# Side-chain chemistry of a minibinder for ribosome hibernation promoting factor

A binder for this site on the ribosome hibernation promoting factor of Myxococcia faces a mixed surface: alanine, glycine and tyrosine residues lie among acidic and basic side chains, mostly on helices. The chemical problem is to cover the nonpolar part while accommodating the charges around it. All structures and changes in binding described here come from computation, not experiment.

Target sequence: MEDVMGIAITFRHLSPSDALKGYVHEKLERVQKYLRHPLDAHVTLFTEKHLHVAEVSLASEGRHYQARHDSEDMYKSIDLMIDKVEHQISRHHDASTRNKKGGENLRATPVAAESDDAD

Starting minibinder sequence: MEEDRSARRRRFQEQARMFDRFIRELRRAARSGSSAERERLYRRYLRIMKRKGFSKFFIRQFKKEYAKLRRQ

Predicted complex (target, then binder):
């Protein structure tokens, strides 16, 4: 069995676009580089009036990450949504490699807050 | 909000515009009824995309579209 990313992209209230599909795939390939196991991600792209919304539910190794961003540009919304996921994964990764059993991360609760100390 | 990210987005969008044009021209050639011209166009555009470093997603989608056009 091959270890491959599982990516599902749903478009709601906007026409499917190969360009947007490609952009999502490229961004998730970057996220995958920080993970040892293939990720599973469900991305929903939709519009509401003039807002472009990008949402993701991502799972890897029994952890769940969720992020959402809206703006007037779908590509910008995807970028910022992915930034939020990358920051969550990076913080968990640093904590795990520095301390095998850090007291702060006993329940594997994701740090979903917008922590910008890496940026 | 990074300027470097903006430039990468613009380059990706430029590739997407070229991809859309290549698809449109391939579909037009399929409607003209010349399978030899269609195959030449397909190979030419695929080569350009590979040389210019297009995302693997675009290359894969282009191949899928050509396969569909051959079935019609």
């Amino acid at each position: 069995m091959e270890d491959v990313m599982g990516i599902a992209i749903t478009f709601r209230h906007l026409s499917p676009s190969d360009a947007l599909k490609g952009y999502v795939h490229e961004k998730l390939e970057r996220v995958q580089k920080y993970l040892r196991h293939p990720l599973d991600a469900h991305v929903t792209l939709f519009t509401e009036k003039h807002l472009h919304v990008a949402e993701v539910s991502l799972a890897s190794e029994g952890r769940h990450y969720q992020a959402r961003h809206d703006s007037e540009d779908m590509y910008k919304s995807i970028d910022l949504m992915i930034d939020k996921v990358e920051h969550q994964i990076s913080r968990h990764h640093d904590a795990s490699t520095r301390n095998k059993k850090g007291g702060e991360n006993l329940r594997a609760t994701p740090v979903a807050a917008e922590s910008d100390d890496a940026d | 909000m990074e300027e470097d990210r903006s430039a990468r987005r613009r380059r990706f969008q430029e590739q997407a515009r070229m991809f859309d044009r290549f698809i449109r021209e391939l579909r037009r050639a399929a409607r003209s009824g010349s399978s030899a011209e269609r195959e030449r166009l397909y190979r030419r555009y695929l080569r350009i995309m590979k040389r210019k470093g297009f995302s693997k997603f675009f290359i894969r989608q282009f191949k899928k579209e050509y396969a569909k056009l051959r079935r019609q």

The 72-residue binder meets the target with its first and third helices. Each trial introduces mutations into the template, the best design so far, and is compared with it.

## Trial 1: A16D

Binder Ala16, in the first helix, rests against target Ala19. Replacing it with aspartate is disfavored by the calculation, and no reliable pose emerges. A carboxylate is probably costly to bury where a methyl group fits.

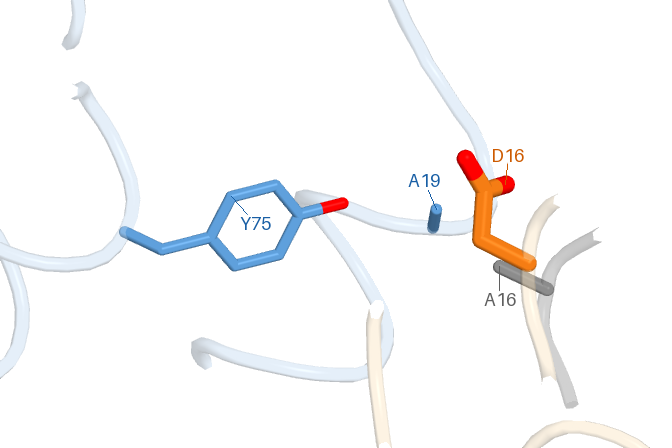
A16D near target Ala19 and Tyr75, with the old side chain gray, the new one orange and target residues blue. Dashes in these pictures mark polar contacts in a single prediction; the text follows the consensus of the predictions, so the two can differ.

## Trial 2: R9V and F12N

In the binder's first helix, Arg9 contacts target Tyr23 and Tyr75, while Phe12 covers target Ala19, Gly22, Tyr23 and Glu26. With valine and asparagine in their places, the design ranks lower and its placement is uncertain. Both replacements are smaller and may leave surface uncovered, but their effects cannot be separated.

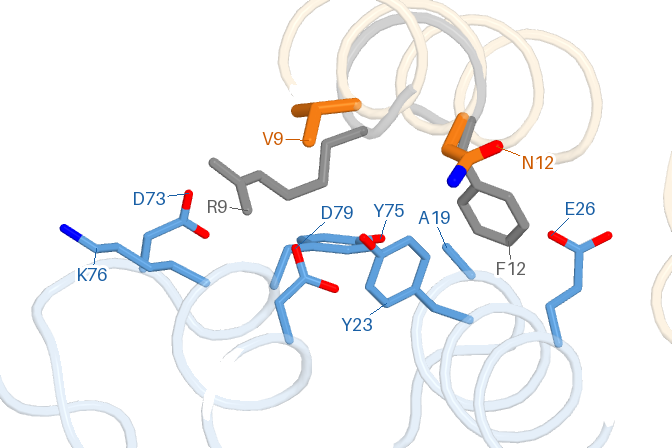
R9V and F12N overlaid on the template's pose, near target Tyr23, Glu26 and Tyr75.

## Trial 3: R5K and F57K

Lysine replaces two binder residues: Arg5, which touches target Asp79 and pairs with Asp83, and third-helix Phe57, which lies against target Lys21, Gly22 and His25. The modelled interface deteriorates, leaving no dependable geometry. Trading a ring for a positive charge beside target Lys21 is one plausible cause, although R5K may contribute.

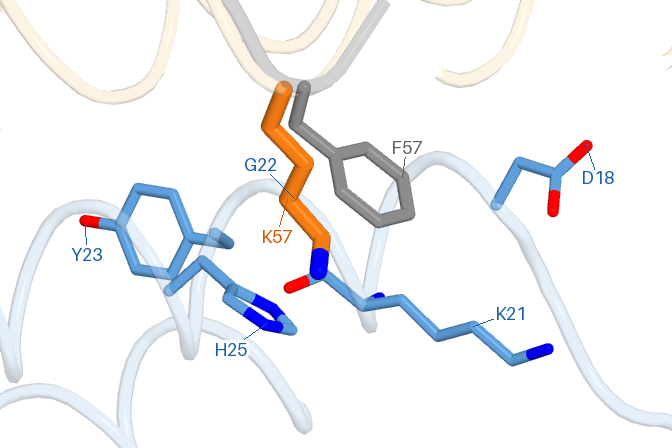
F57K superimposed on the template's pose, beside target Lys21, Gly22 and His25.

## Trial 4: Q13E and F57Y

Binder Gln13, touching target Tyr75, becomes glutamate, and binder Phe57, against target Lys21, Gly22 and His25, becomes tyrosine. The calculation strongly favors the pair, and both enter the template.

Tyr57 keeps the ring's contacts, while Glu13 only grazes target Ala19 and Tyr75. Binder Arg5 leaves target Asp83 and gains contact with Tyr75 and Lys76; binder Phe58 loses target Ala19, and binder Arg8 approaches the like-charged target Lys27. The benefit may lie in this rearrangement, and neither mutation can be credited alone.

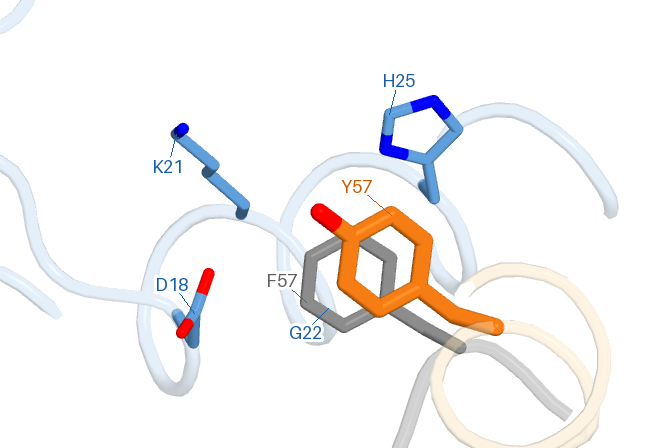
F57Y with target Asp18, Lys21, Gly22 and His25.

## Trial 5: R9H

Binder Arg9 now forms a salt bridge with target Asp73 and leans on Tyr75. Histidine here ranks far lower. It touches target Tyr23 and Tyr75 and hydrogen-bonds to Tyr23 and Asp79, but the Asp73 bridge disappears, as does one between binder Arg11 and target Glu26. A short, mostly neutral side chain apparently cannot replace arginine's reach and charge.

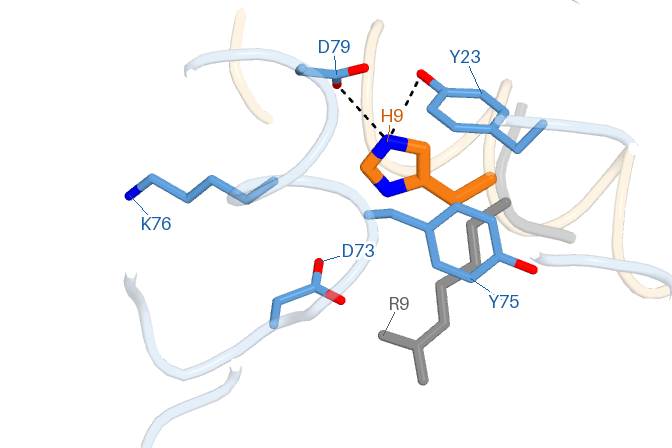
R9H among target Tyr23, Asp73, Tyr75 and Asp79.

## Trial 6: F12S and E13D

Serine replaces binder Phe12, which covers target Gly22, Tyr23 and Glu26, and aspartate replaces binder Glu13, which skims target Ala19 and Tyr75. The modelled interface deteriorates sharply, with no trustworthy pose. Loss of the ring seems the likelier cause, though the shorter acid is not tested separately.

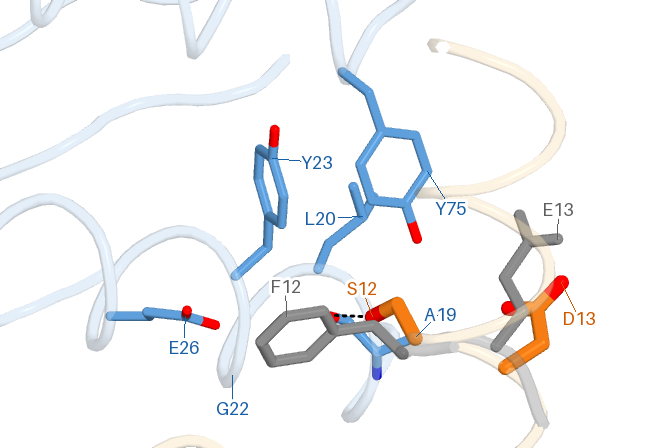
F12S and E13D near target Ala19, Gly22, Tyr23, Glu26 and Tyr75.

## Trial 7: D4S and K56R

Binder Asp4, in a loop, becomes serine, and Lys56, in the third helix, becomes arginine; neither original residue contacts the target consistently. The design ranks far higher and becomes the template. Arg56 forms a salt bridge with target Glu29, while Ser4 finds no steady partner. The new ion pair is a plausible explanation, but removing the charge of Asp4 may also matter.

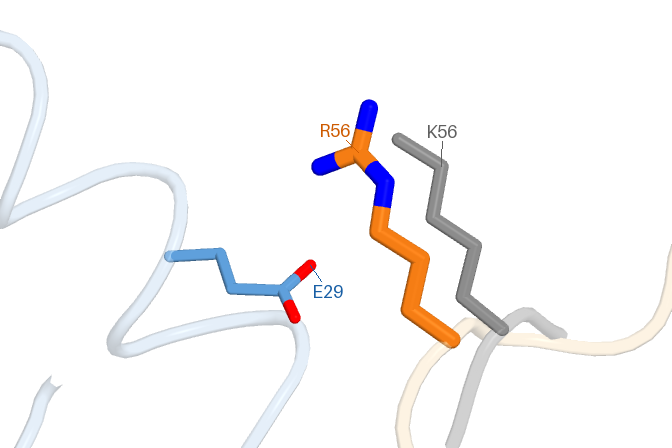
K56R and target Glu29.

## Trial 8: K68E

This mutation reverses the charge of binder Lys68, a third-helix residue without a lasting target contact. The ranking is essentially unchanged, and the template is kept. Glu68 has no regular partner either, which probably explains the tolerance.

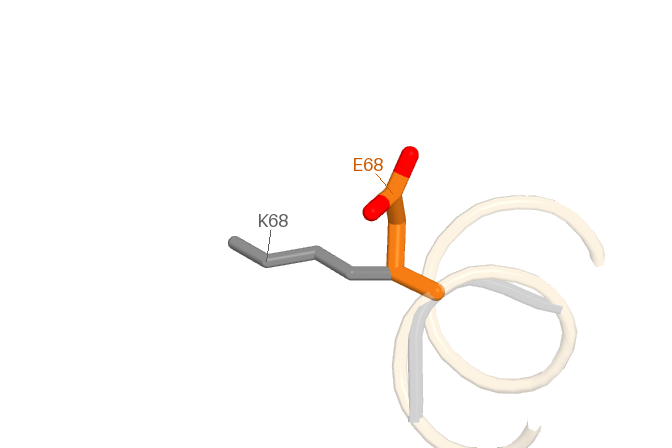
K68E with the old binder laid onto the new pose and no target residue near enough to draw.

## Trial 9: R8K and F12N

Binder Arg8 lies against target Tyr23, hydrogen-bonds to it and pairs with Asp79, close to Lys27. It becomes lysine, while binder Phe12, over target Ala19, Gly22, Tyr23 and Glu26, becomes asparagine. The combination is strongly disfavored and cannot be placed reliably. A polar residue at position 12 is again suspect, although lysine also offers fewer hydrogen bonds than arginine.

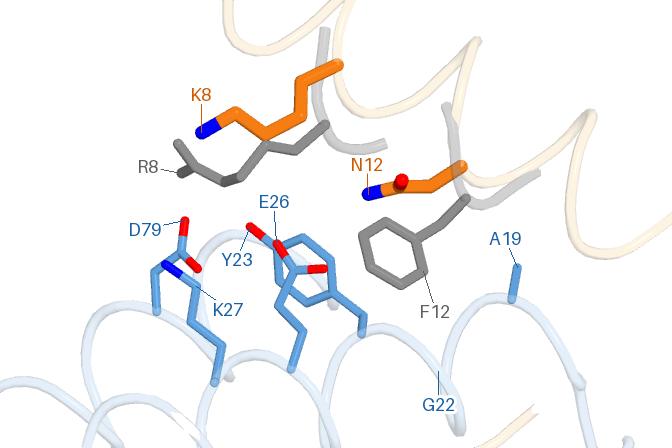
F12N and R8K overlaid on the template's pose, near target Tyr23, Glu26, Lys27 and Asp79.

## Trial 10: R9H

Histidine replaces binder Arg9 in the updated template, where the arginine still engages target Asp73 and Tyr75. Again the design ranks far lower. His9 touches target Tyr23 and Tyr75 without forming a salt bridge, and binder Arg5 loses target Tyr75 and Lys76. The repetition supports the inference that this position needs a long, positive side chain.

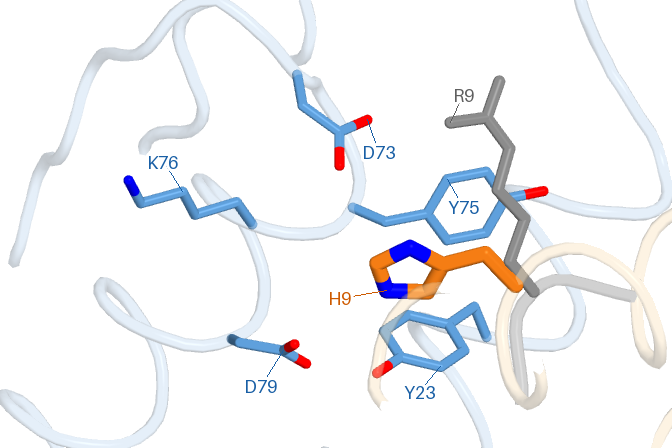
R9H beside target Tyr23, Asp73, Tyr75 and Lys76.

## Trial 11: E13K and F19V

Binder Glu13, lightly touching target Ala19 and Tyr75, becomes lysine, and binder Phe19, against target Asp18, becomes valine. The modelled interface deteriorates greatly, and the pose is unresolved. Either a new positive charge on an arginine-rich helix or the smaller side chain at position 19 could be responsible.

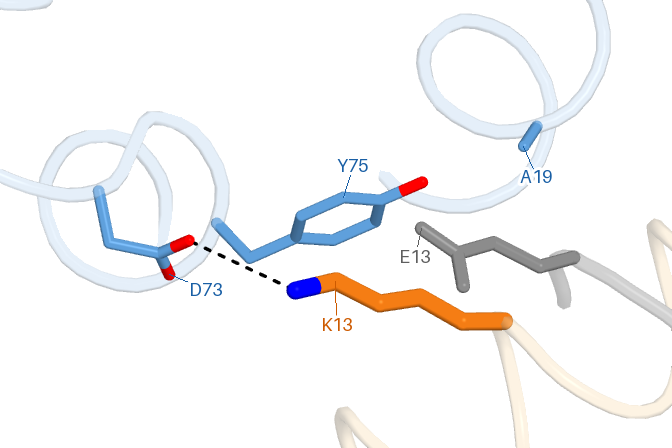
E13K near target Ala19, Asp73 and Tyr75.

## Trial 12: F58Y

A hydroxyl is added to binder Phe58, which contacts target Asp18 from the third helix. The calculation strongly disfavors it and yields no credible pose. The hydroxyl may lack room or a hydrogen-bond partner here, even though the same substitution is accommodated at neighboring position 57.

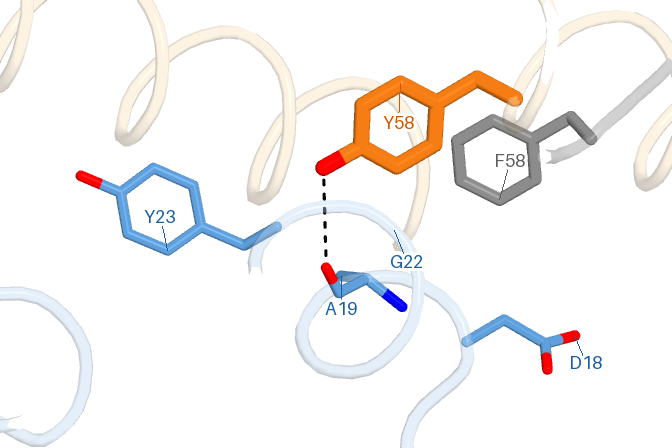
F58Y with target Asp18, Ala19, Gly22 and Tyr23.

## Trial 13: R8A and F12I

Alanine replaces binder Arg8, which engages target Tyr23 and Asp79 near Lys27, and isoleucine replaces binder Phe12 over target Ala19, Gly22, Tyr23 and Glu26. The design ranks about level with the template and is not adopted. Ala8 only brushes target Tyr23 and Glu26, and Ile12 loses Glu26. Binder Arg5 shifts from target Tyr75 and Lys76 to pair with Asp83, perhaps offsetting these losses.

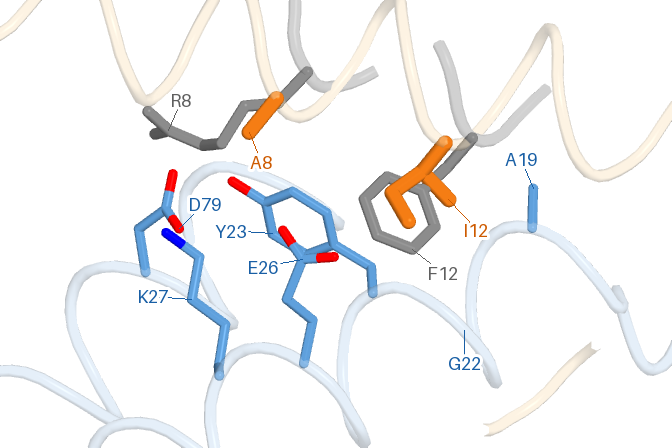
F12I and R8A near target Gly22, Tyr23, Glu26, Lys27 and Asp79.

## Trial 14: F12I

Isoleucine now replaces binder Phe12 on the same patch, with Arg8 retained. This variant ranks lower. Ile12 keeps target Ala19, Gly22 and Tyr23 but misses Glu26, and binder Arg60 loses its bridge to target Glu29, although binder Tyr57 gains a hydrogen bond to target Asp18. Isoleucine probably covers the patch less well, and comparison with trial 13 suggests that R8A compensates in that background.

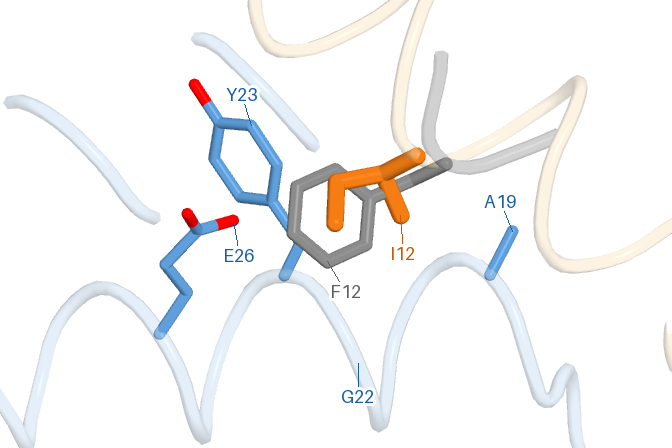
F12I over target Ala19, Gly22, Tyr23 and Glu26.

## Trial 15: F12L

Leucine takes the place of binder Phe12 against target Ala19, Gly22, Tyr23 and Glu26. The modelled interface deteriorates markedly. Leu12 reaches the same residues, so its own contacts do not explain the result, but binder Arg8 loses its hydrogen bond to target Tyr23 and its bridge to Asp79. A flat ring may support the surrounding interactions better than a branched chain does.

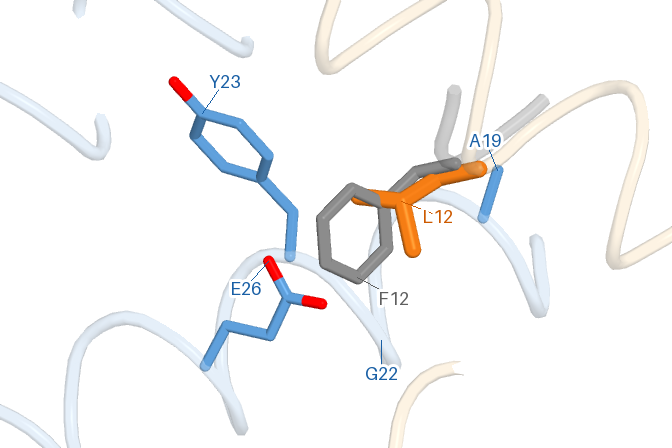
F12L against target Ala19, Gly22, Tyr23 and Glu26.

## Trial 16: S55A

Binder Ser55, in the loop before the third helix, makes glancing contact with target Gly22 and Glu26. Alanine is favored here and is carried forward. It grazes only Glu26, while binder Tyr57 gains a hydrogen bond to target Asp18, and binder Arg56 now rests on target Glu29 without a salt bridge. Removing the hydroxyl may let the adjoining helix settle differently.

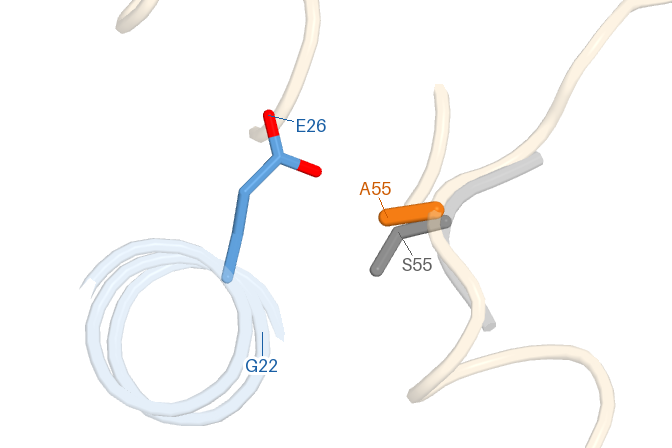
S55A beside target Gly22 and Glu26.

## Trial 17: R28E and R44K

Binder Arg28 in the first helix and Arg44 in the second, both without stable target contacts, become glutamate and lysine. The calculation shows no real preference, so the template stands. Neither new residue engages the target, and contact between binder Arg56 and target Glu29 is lost at no evident cost.

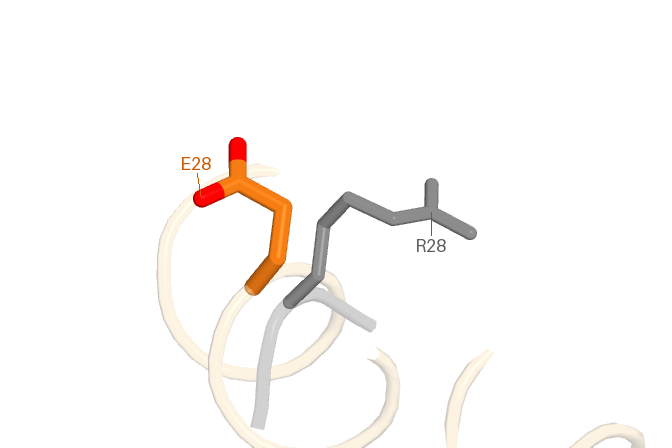
R28E, with no target residue close enough to show.

## Trial 18: E13K and A55T

Lysine replaces binder Glu13, which skims target Ala19 and Tyr75, and threonine replaces binder Ala55, at the edge of target Glu26. The design ranks far lower. Lys13 pairs with target Asp73 and contacts Tyr75, while Thr55 still just reaches Glu26. However, the pose shifts: binder Arg5 trades its bridge with target Asp79 for Asp83, and binder Arg8 loses its hydrogen bond to target Tyr23. The disturbance, from either mutation, seems to outweigh the added ion pair.

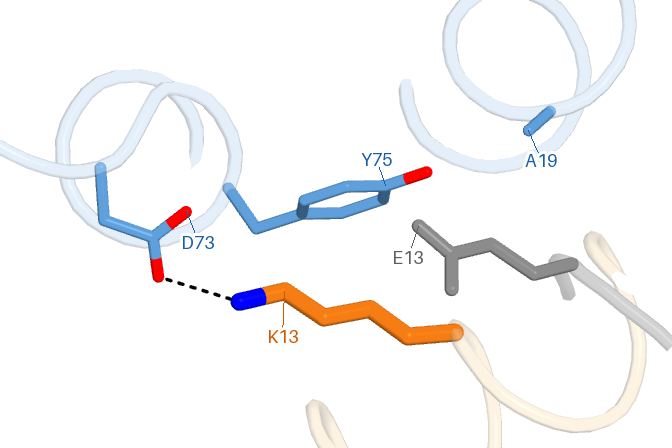
E13K with target Ala19, Asp73 and Tyr75.

## The resulting design and the target's preferences

The best design is the template from trial 16, carrying D4S, Q13E, S55A, K56R and F57Y. It ranks far above the start, and its interface is predicted with confidence.

Final sequence: MEESRSARRRRFEEQARMFDRFIRELRRAARSGSSAERERLYRRYLRIMKRKGFARYFIRQFKKEYAKLRRQ

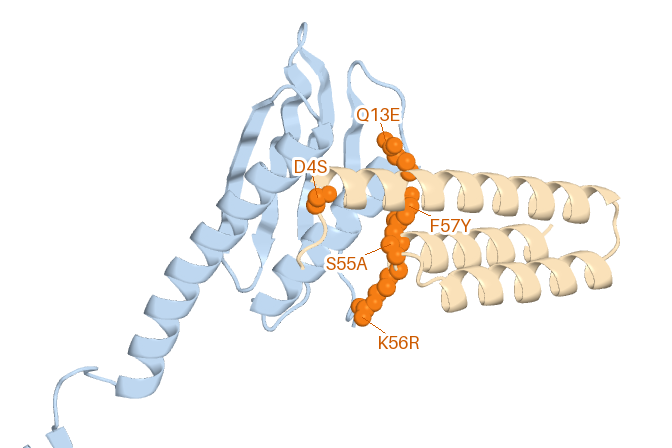
The final complex, with the target pale blue, the binder pale orange and side chains that differ from the start as orange spheres.

The predictions favor an aromatic center: binder Phe12 over target Gly22, Tyr23 and Glu26, and binder Tyr57 against target Lys21, Gly22 and His25, with a hydrogen bond to Asp18. The binder's small Ala16 and aromatic Phe19 and Phe58 complete the cover around target Asp18 and Ala19, and alanine is preferred to serine at binder position 55.

Around this center, the favored design sets arginines against acids. Binder Arg5 and Arg8 pair with target Asp79, Arg9 with target Asp73, Arg11 with target Glu26 and Arg60 with target Glu29, which binder Arg56 also touches. Of these, Arg9 has the most direct support.

The calculations disfavor aspartate at binder position 16, histidine at 9, tyrosine at 58 and aliphatic replacement of Phe12 on its own. Polar residues at 12 and lysine at 13 also fare poorly, though they are tested only alongside other mutations.